Side-chain preferences of a nanobody against an HTH arsR-type domain-containing protein

An arginine on a helix of the target, an HTH arsR-type domain-containing protein, places a positive charge in a site that also offers leucines, a tyrosine and a short glycine-leucine-serine loop. The binder is a nanobody. All structures and outcomes here are computed, and no ranking reflects a measured affinity.

Target sequence: MSIDVSLALKALDNPTRLKILNWLKEPRRHFPSQEVDPETTGVCVSIIQDKAGLSQPTVSLYLSTLQRAQLVTSQRIGPWTYYKRNEASIALLKEALGELI

Starting nanobody: QVQLQESGGGLVQAGGSLRLSCTTSGFTFSILVLSWFRQAPGEEREFVGAIDKSDGFTDYADSVKGRFTISRDNAKNTFYLQMNSLKTEDTAVYYCAAEEDPDDGGYNTRSYIYWGQGTQVTVSS

Co-folded model of the target and the binder:
């Protein structure tokens, strides 16, 4: 498995996308109102939207950007889409950046 | 001061094409998403499409995918909505919008959306 460093850096060049990733690092702490366990299932788009304070189209665009860059993964359960931080890809990104800078 | 002004609306026959322009000024660093919305008479305003200023990635409502394209010209501070294969149900007032992300550590916990005045698009059969 590899990660596109340039694409990942572009995806991270946004303050709110960085905040979303940081919240997904500790999802039980940051999303306690979600009934389904956010650690095991991920965090529902609408709940991320509410915490981010963004319009629904913008949060959807931001999550899509993070997913294209392999920084998050998603799963659909019924009508709901849940997002998780992609820890394996982020570990690869950290290692690649450590080699470059 | 953030300002947006649409132009290019008008009357077009079904199957035709039209390009809308949105001229922008006064943007801050925290305005990273530009979008188009539309509102038909008696309907709620609906999302049409958006572009992320940082990487140029676009997203569209299902009803317009494959027919509408958003692009931008940063030298002219303008972004566009190219509308092809127009249908009568595309008749609406079209608005451009810019979304300012919430202040980190400030008073604003919700984004603010700056709106243009709107331009009428009428698609005749």
């Amino acid at each position: 498995m590899s990660i596109d460093v340039s694409l990942a850096l572009k995806a991270l060049d946004n303050p709110t996308r960085l905040k979303i990733l940081n919240w997904l690092k500790e999802p039980r702490r940051h999303f306690p109102s979600q009934e389904v366990d956010p650690e095991t299932t991920g965090v529902c788009v609408s709940i991320i939207q509410d915490k981010a304070g963004l319009s629904q189209p913008t949060v959807s665009l931001y999550l899509s950007t993070l997913q294209r860059a392999q920084l998050v993964t998603s799963q659909r359960i019924g009508p709901w889409t849940y997002y998780k931080r992609n820890e394996a890809s982020i570990a690869l990104l950290k290692e690649a950046l450590g080699e470059l800078i | 001061q953030v300002q947006l002004q649409e132009s290019g609306g008008g009357l077009v026959q079904a199957g035709g094409s039209l390009r809308l322009s949105c001229t922008t000024s006064g943007f801050t660093f925290s305005i990273l998403v530009l979008s188009w919305f539309r509102q038909a008479p008696g309907e709620e305003r609906e999302f049409v499409g958006a572009i992320d200023k940082s990487d140029g990635f676009t997203d569209y409502a299902d009803s317009v995918k494959g027919r509408f394209t958003i692009s931008r010209d940063n030298a002219k501070n303008t972004f566009y909505l190219q509308m092809n294969s127009l249908k009568t149900e595309d008749t609406a007032v079209y608005y451009c919008a810019a979304e300012e992300d919430p202040d980190d550590g400030g008073y604003n916990t919700r984004s603010y959306i700056y709106w243009g005045q709107g331009t009428q698009v009428t698609v005749s059969s």

Numbering runs sequentially along each chain, without an antibody scheme. In the starting model, the binder's CDR1 rests Val33 against target Leu61 and Tyr62, and CDR2 pairs Asp52 with the arginine, Arg17. CDR3 meets the target loop from Gly53 to Ser55. Each variant is built on the current lead, the best design up to that point.

1. The variant has aspartate in place of Ser54 in CDR2, with tyrosine in place of Gly105 and valine in place of Ile113 in CDR3. Ser54 grazes target Asp13 and Arg17, Ile113 grazes target Ser55, and Gly105 has no stable contact. Computed binding goes up sharply, and all three substitutions pass into the new lead. None of the new residues touches the target steadily, and binder Pro102 leaves target Gly53, so the contacts do not explain the gain.

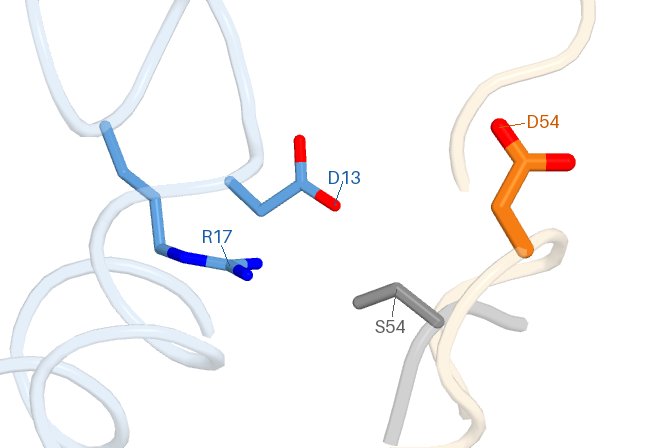
Aspartate in place of Ser54 near target Asp13 and Arg17, with the old side chain gray, the new one orange and target residues blue. In every panel, a dashed line is a polar contact in that particular model; only those that persist from model to model count as bonds in the text.

2. Leucine goes in place of Asp52, the CDR2 residue that forms a salt bridge with target Arg17. The variant ranks far worse than the current lead. Leucine lies against target Leu61, Tyr62 and Thr65, but the salt bridge is gone, as is one between binder Asp55 and Arg17. Nonpolar contact apparently cannot make up for the lost charge pairing.

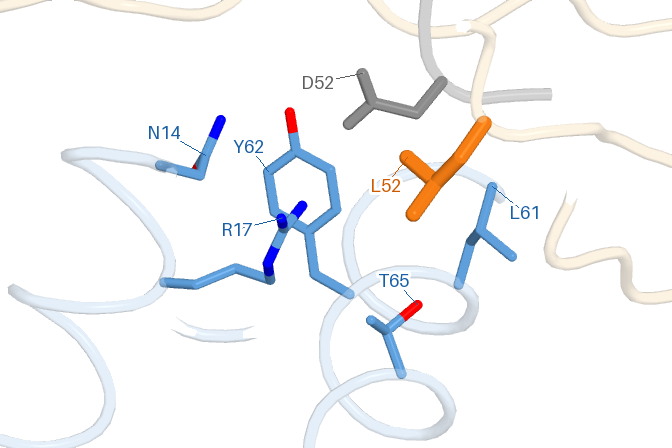
Leucine in place of Asp52, with target Arg17, Leu61, Tyr62 and Thr65.

3. Alanine stands in place of Arg110, a CDR3 residue that leans on target Gly53 in the lead. The calculation strongly disfavors it. No reliable bound arrangement emerges, so we can only infer that arginine's reach or charge helps seat CDR3.

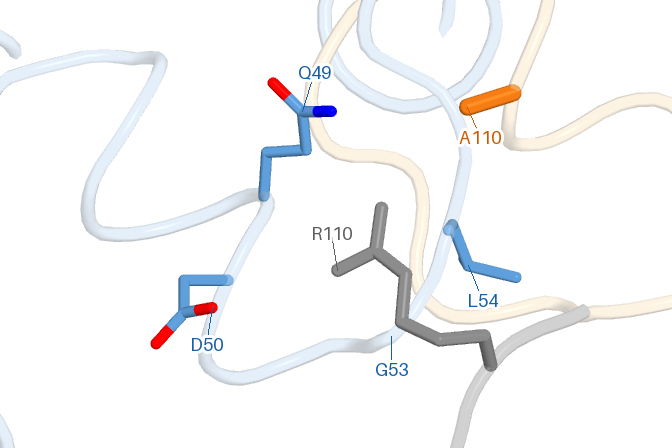
Alanine in place of Arg110, overlaid on the earlier pose beside target Asp50, Gly53 and Leu54.

4. Asparagine in place of Arg110 offers a polar side chain at the same contact with target Gly53. Computed binding falls steeply. The complex is again too uncertain to read, and polarity alone seems a poor replacement for a long, positive side chain.

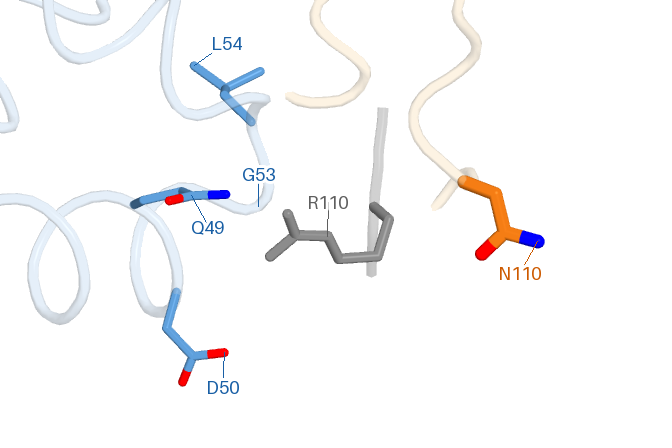
Asparagine in place of Arg110, overlaid on the earlier pose beside target Asp50, Gly53 and Leu54.

5. In CDR2, asparagine goes in place of Phe57, whose ring lies against target Leu7, Lys10 and Thr65. The variant is predicted to bind much more weakly. Asparagine only brushes target Leu61, Thr65 and Arg68, and binder Thr58 loses its backbone hydrogen bond to Arg68. A small amide probably cannot cover the surface that the ring does.

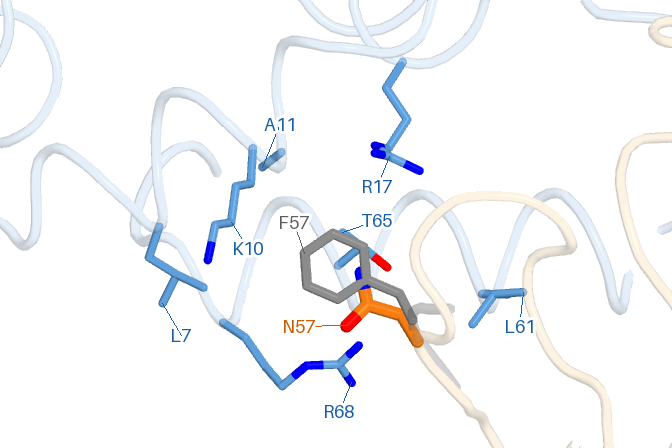
Asparagine in place of Phe57, with target Leu7, Lys10, Thr65 and Arg68.

6. This variant combines phenylalanine in place of Leu32, tyrosine in place of Phe57 and serine in place of Glu99. Leu32 in CDR1 touches target Leu54, Phe57 covers its helical patch, and Glu99 in CDR3 hydrogen-bonds to target Ser55 and Thr58. The combination ranks far worse. It yields no dependable pose, and the loss cannot be assigned to any one substitution.

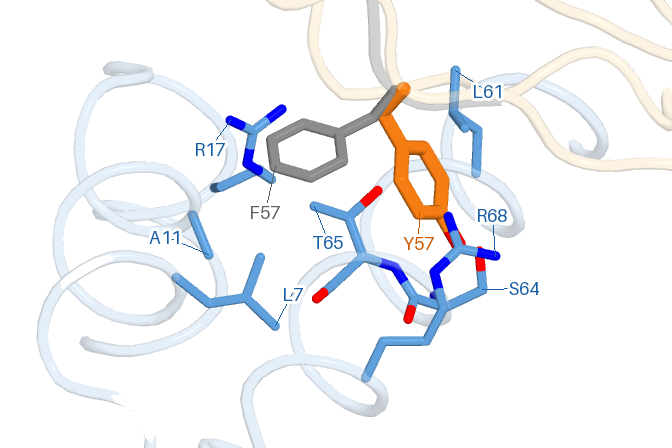
Tyrosine in place of Phe57, superimposed on the earlier pose near target Leu7, Arg17 and Thr65.

7. Tyrosine in place of Phe57 now appears alone, adding a hydroxyl to the ring that meets target Leu7, Lys10 and Thr65. It is predicted to be very harmful. Of those partners only Thr65 remains, and binder framework residue Phe37 parts from target Pro57. The patch may have no room or suitable partner for the hydroxyl.

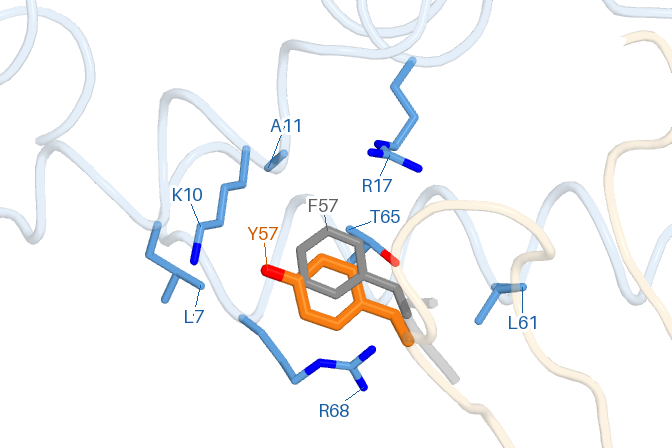
Tyrosine in place of Phe57, with target Leu7, Lys10 and Thr65.

8. Isoleucine goes in place of Ser111 in CDR3, which touches target Leu54 and hydrogen-bonds, backbone to backbone, with target Gly53. Computed binding drops sharply. The Leu54 contact survives, but the hydrogen bond does not. A side chain can disturb a bond it takes no part in, here perhaps because its branched bulk shifts the main chain.

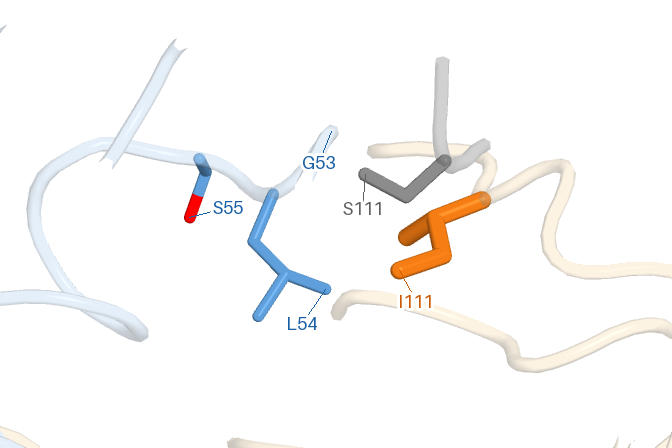
Isoleucine in place of Ser111, with target Gly53, Leu54 and Ser55.

9. Phenylalanine in place of Ala50 joins tyrosine in place of Phe57 and leucine in place of Ser111. Ala50 in CDR2 just reaches target Leu61, while the other two meet the helical patch and the loop, respectively. The calculation heavily disfavors the set. The binder cannot be placed reliably, and the tyrosine, costly by itself, could be reason enough for the low ranking.

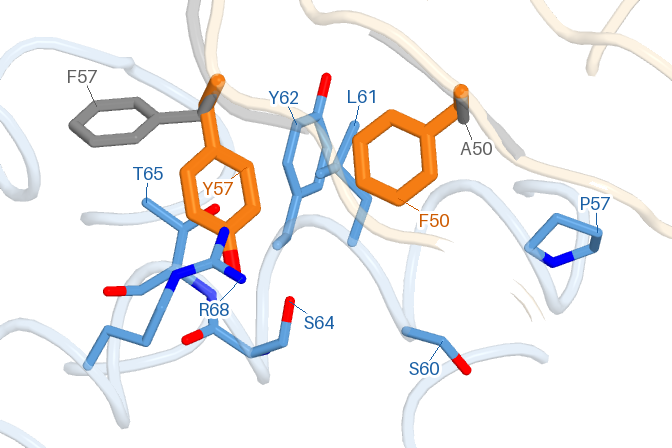
Tyrosine in place of Phe57 and phenylalanine in place of Ala50, overlaid on the earlier pose near target Pro57, Leu61 and Thr65.

10. CDR2 receives glutamate in place of Asp52, leucine in place of Phe57 and arginine in place of Asp59. The original residues meet target Arg17, the patch around Leu7, and Leu61, respectively. The variant ranks far below the lead. Its pose is uncertain, so we cannot tell whether the longer acid, the missing ring or the reversed charge is responsible.

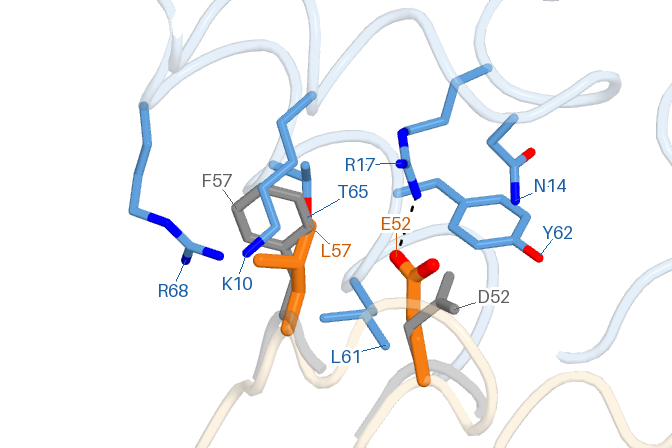
Leucine in place of Phe57 and glutamate in place of Asp52, with target Lys10, Arg17 and Thr65.

11. Methionine in place of Ser111 puts a flexible, unbranched chain where serine meets target Gly53 and Leu54. Computed binding goes down, though less than with isoleucine. Methionine touches target Leu54 and Ser55 but lacks the backbone bond to Gly53. Its flexibility may soften the cost of extra size.

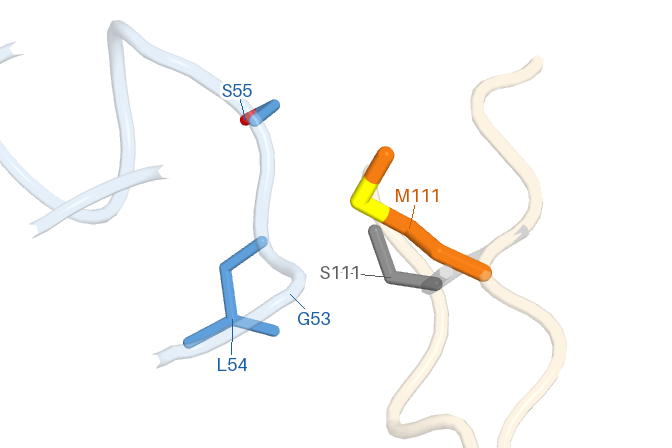
Methionine in place of Ser111, with target Gly53, Leu54 and Ser55.

12. The substitutions are valine in place of Leu32, tryptophan in place of Asp55 and threonine in place of Ser111. Leu32 and Ser111 both touch target Leu54, and Asp55 in CDR2 pairs with target Arg17. The variant is predicted to bind far more weakly. Tryptophan gains contacts with target Lys10 and Asp13 but gives up the salt bridge, valine leaves Leu54, and threonine bonds to target Gly53 without the backbone-to-backbone pairing. Any of these losses might outweigh the new contacts.

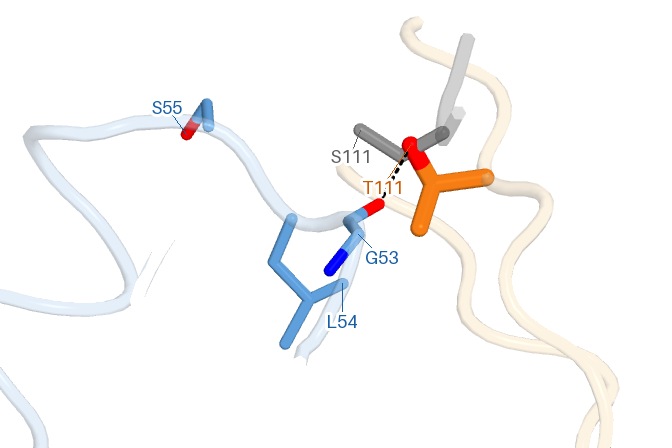
Threonine in place of Ser111, with target Gly53, Leu54 and Ser55.

13. Glutamate in place of Phe57 comes with threonine in place of Asp59 and glutamate in place of Tyr105. Phe57 covers the helical patch, Asp59 touches target Leu61, and Tyr105 has no lasting contact. This ranks much worse. Binder Glu57 forms a salt bridge with target Arg68, Thr59 keeps the Leu61 contact, and Glu105 stays free. The lost ring is a likely cause, given the single substitutions at position 57.

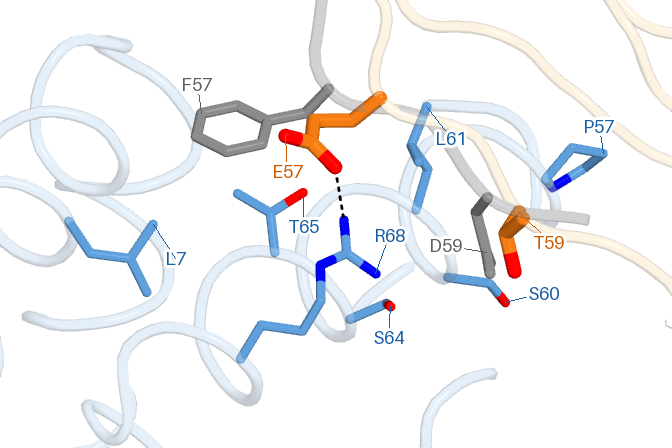
Glutamate in place of Phe57 and threonine in place of Asp59, with target Leu61, Thr65 and Arg68.

14. This variant carries phenylalanine in place of Asp52, histidine in place of Phe57 and leucine in place of Thr109. The first two positions engage target Arg17 and the helical patch, while Thr109 in CDR3 skims target Gly53. The calculation strongly disfavors it. No trustworthy complex results, plausibly because the salt bridge and the ring contact are disturbed together.

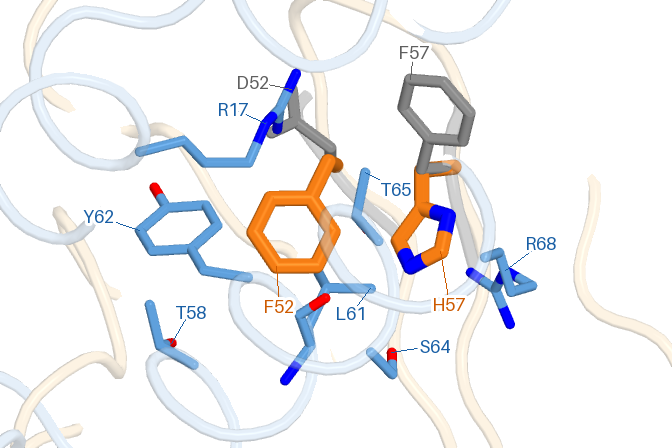
Histidine in place of Phe57 and phenylalanine in place of Asp52, superimposed on the earlier pose near target Arg17, Leu61 and Thr65.

15. Asparagine goes in place of Glu99, which hydrogen-bonds to target Thr58 and to both the backbone and side chain of target Ser55. The substitution is predicted to be very harmful. The model settles on no clear pose. A shorter, neutral amide probably cannot reproduce the bonds that the carboxylate accepts.

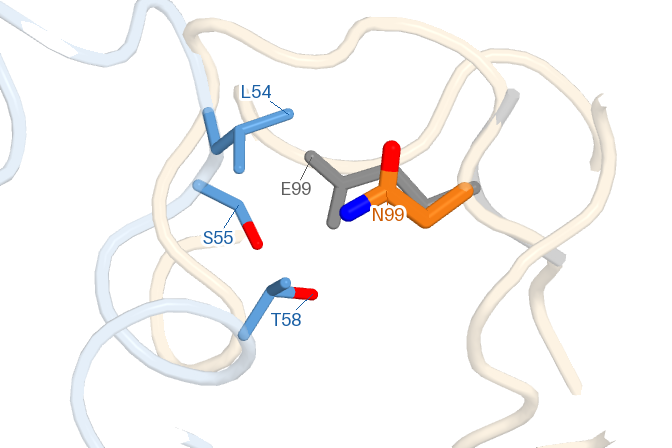
Asparagine in place of Glu99, overlaid on the earlier pose beside target Leu54, Ser55 and Thr58.

16. Alanine in place of Asp59 trims a CDR2 side chain that rests on target Leu61. It is predicted to be harmless, ranking about level with the lead, and is not carried forward. Alanine still reaches Leu61, although binder Ser111 slips off target Leu54. The carboxylate at position 59 appears dispensable.

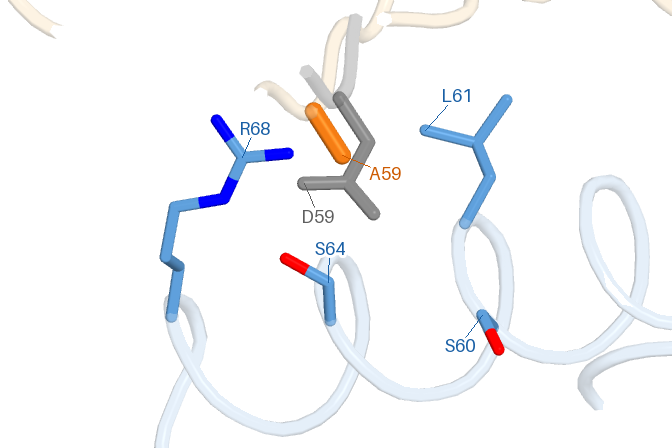
Alanine in place of Asp59, with target Ser60, Leu61, Ser64 and Arg68.

17. Phenylalanine in place of Val33 accompanies tryptophan in place of Asp52 and arginine in place of Thr109. Val33 sits against target Thr58 and Leu61, Asp52 pairs with target Arg17, and Thr109 skims the loop. Computed binding goes far down. There is no reliable structure to inspect, but crowding and the missing salt bridge are both plausible causes.

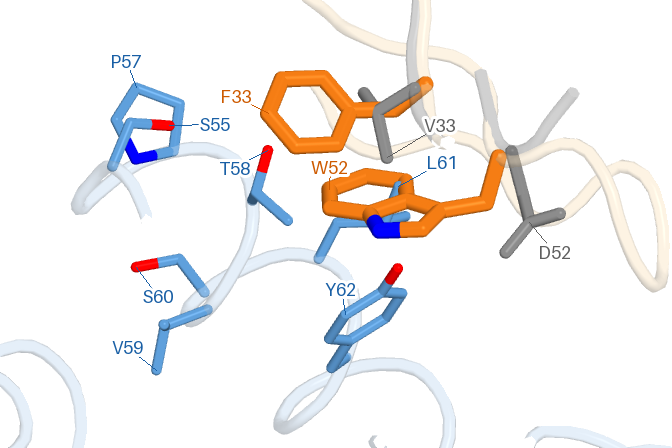
Tryptophan in place of Asp52 and phenylalanine in place of Val33, overlaid on the earlier pose near target Thr58, Leu61 and Tyr62.

18. Leucine goes in place of Asp101, a CDR3 residue with no stable target contact in the current lead. The variant is predicted to bind more tightly and becomes the lead. Leucine makes only glancing contact with target Leu54. A nonpolar neighbor may suit Leu54 better than a charge does, but so light a touch explains little.

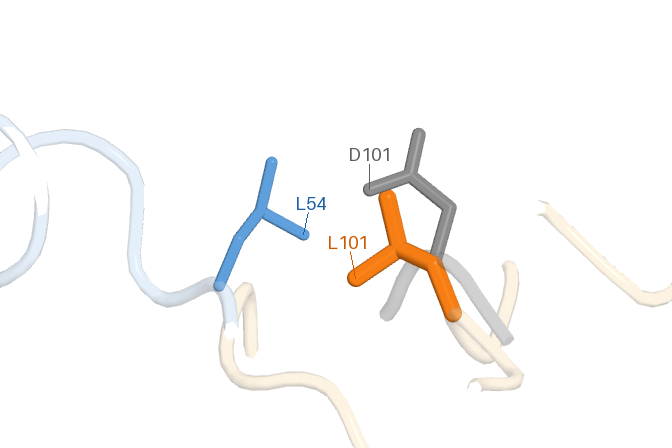
Leucine in place of Asp101, with target Leu54.

19. Asparagine in place of Phe57 returns on the Leu101 background, where the ring contacts target Leu7, Lys10, Arg17 and Thr65. The variant ranks worse than the current lead. As before, asparagine only brushes the target, and binder Thr58 loses its backbone bond to target Arg68. The preference for the ring seems to hold in both backgrounds.

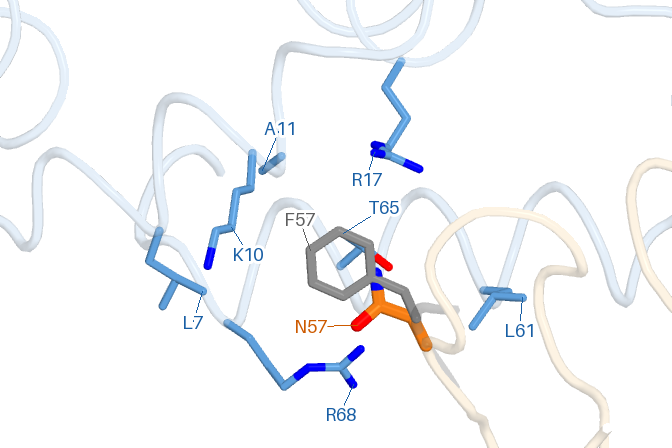
Asparagine in place of Phe57, with target Leu7, Lys10, Arg17 and Thr65.

The best design overall is variant 18, which ranks far better than the start and has a confidently predicted interface. It carries aspartate in place of Ser54, leucine in place of Asp101, tyrosine in place of Gly105 and valine in place of Ile113.

Final nanobody: QVQLQESGGGLVQAGGSLRLSCTTSGFTFSILVLSWFRQAPGEEREFVGAIDKDDGFTDYADSVKGRFTISRDNAKNTFYLQMNSLKTEDTAVYYCAAEELPDDYGYNTRSYVYWGQGTQVTVSS

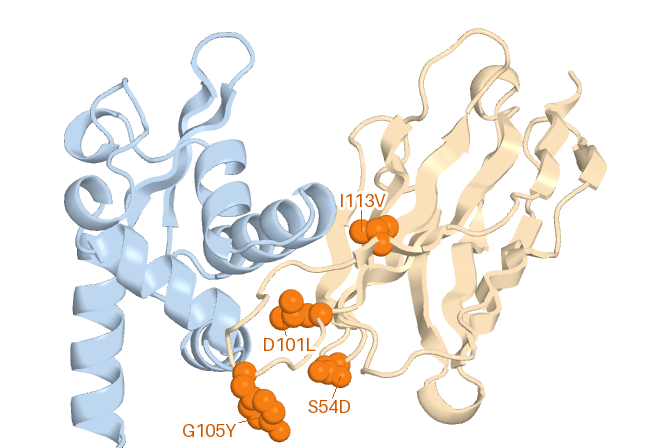
The whole final complex, with the target pale blue, the binder pale orange and side chains that differ from the start as orange spheres.

In CDR2, the predictions favor phenylalanine at position 57, lying across target Leu7, Lys10, Arg17 and Thr65, and aspartates at 52 and 55 to pair with Arg17. The evidence is firmer for Asp52, since Asp55 is never changed alone. In CDR3, they favor glutamate at 99 to hydrogen-bond with target Ser55 and Thr58, arginine at 110 against target Gly53, and a small serine at 111 that preserves the backbone bond to that glycine. Binder Val33, Phe37 and Phe47 add nonpolar contact around target Pro57, Thr58 and Leu61, though none is tested singly.

There is more freedom elsewhere: binder position 59 tolerates alanine, and leucine is favored over aspartate at 101. Asp54, Tyr105 and Val113 are supported only as a group. The predictions argue against removing the acids that face Arg17, making position 57 more polar even by a hydroxyl, putting short neutral residues at 99 or 110, or adding bulk at 111.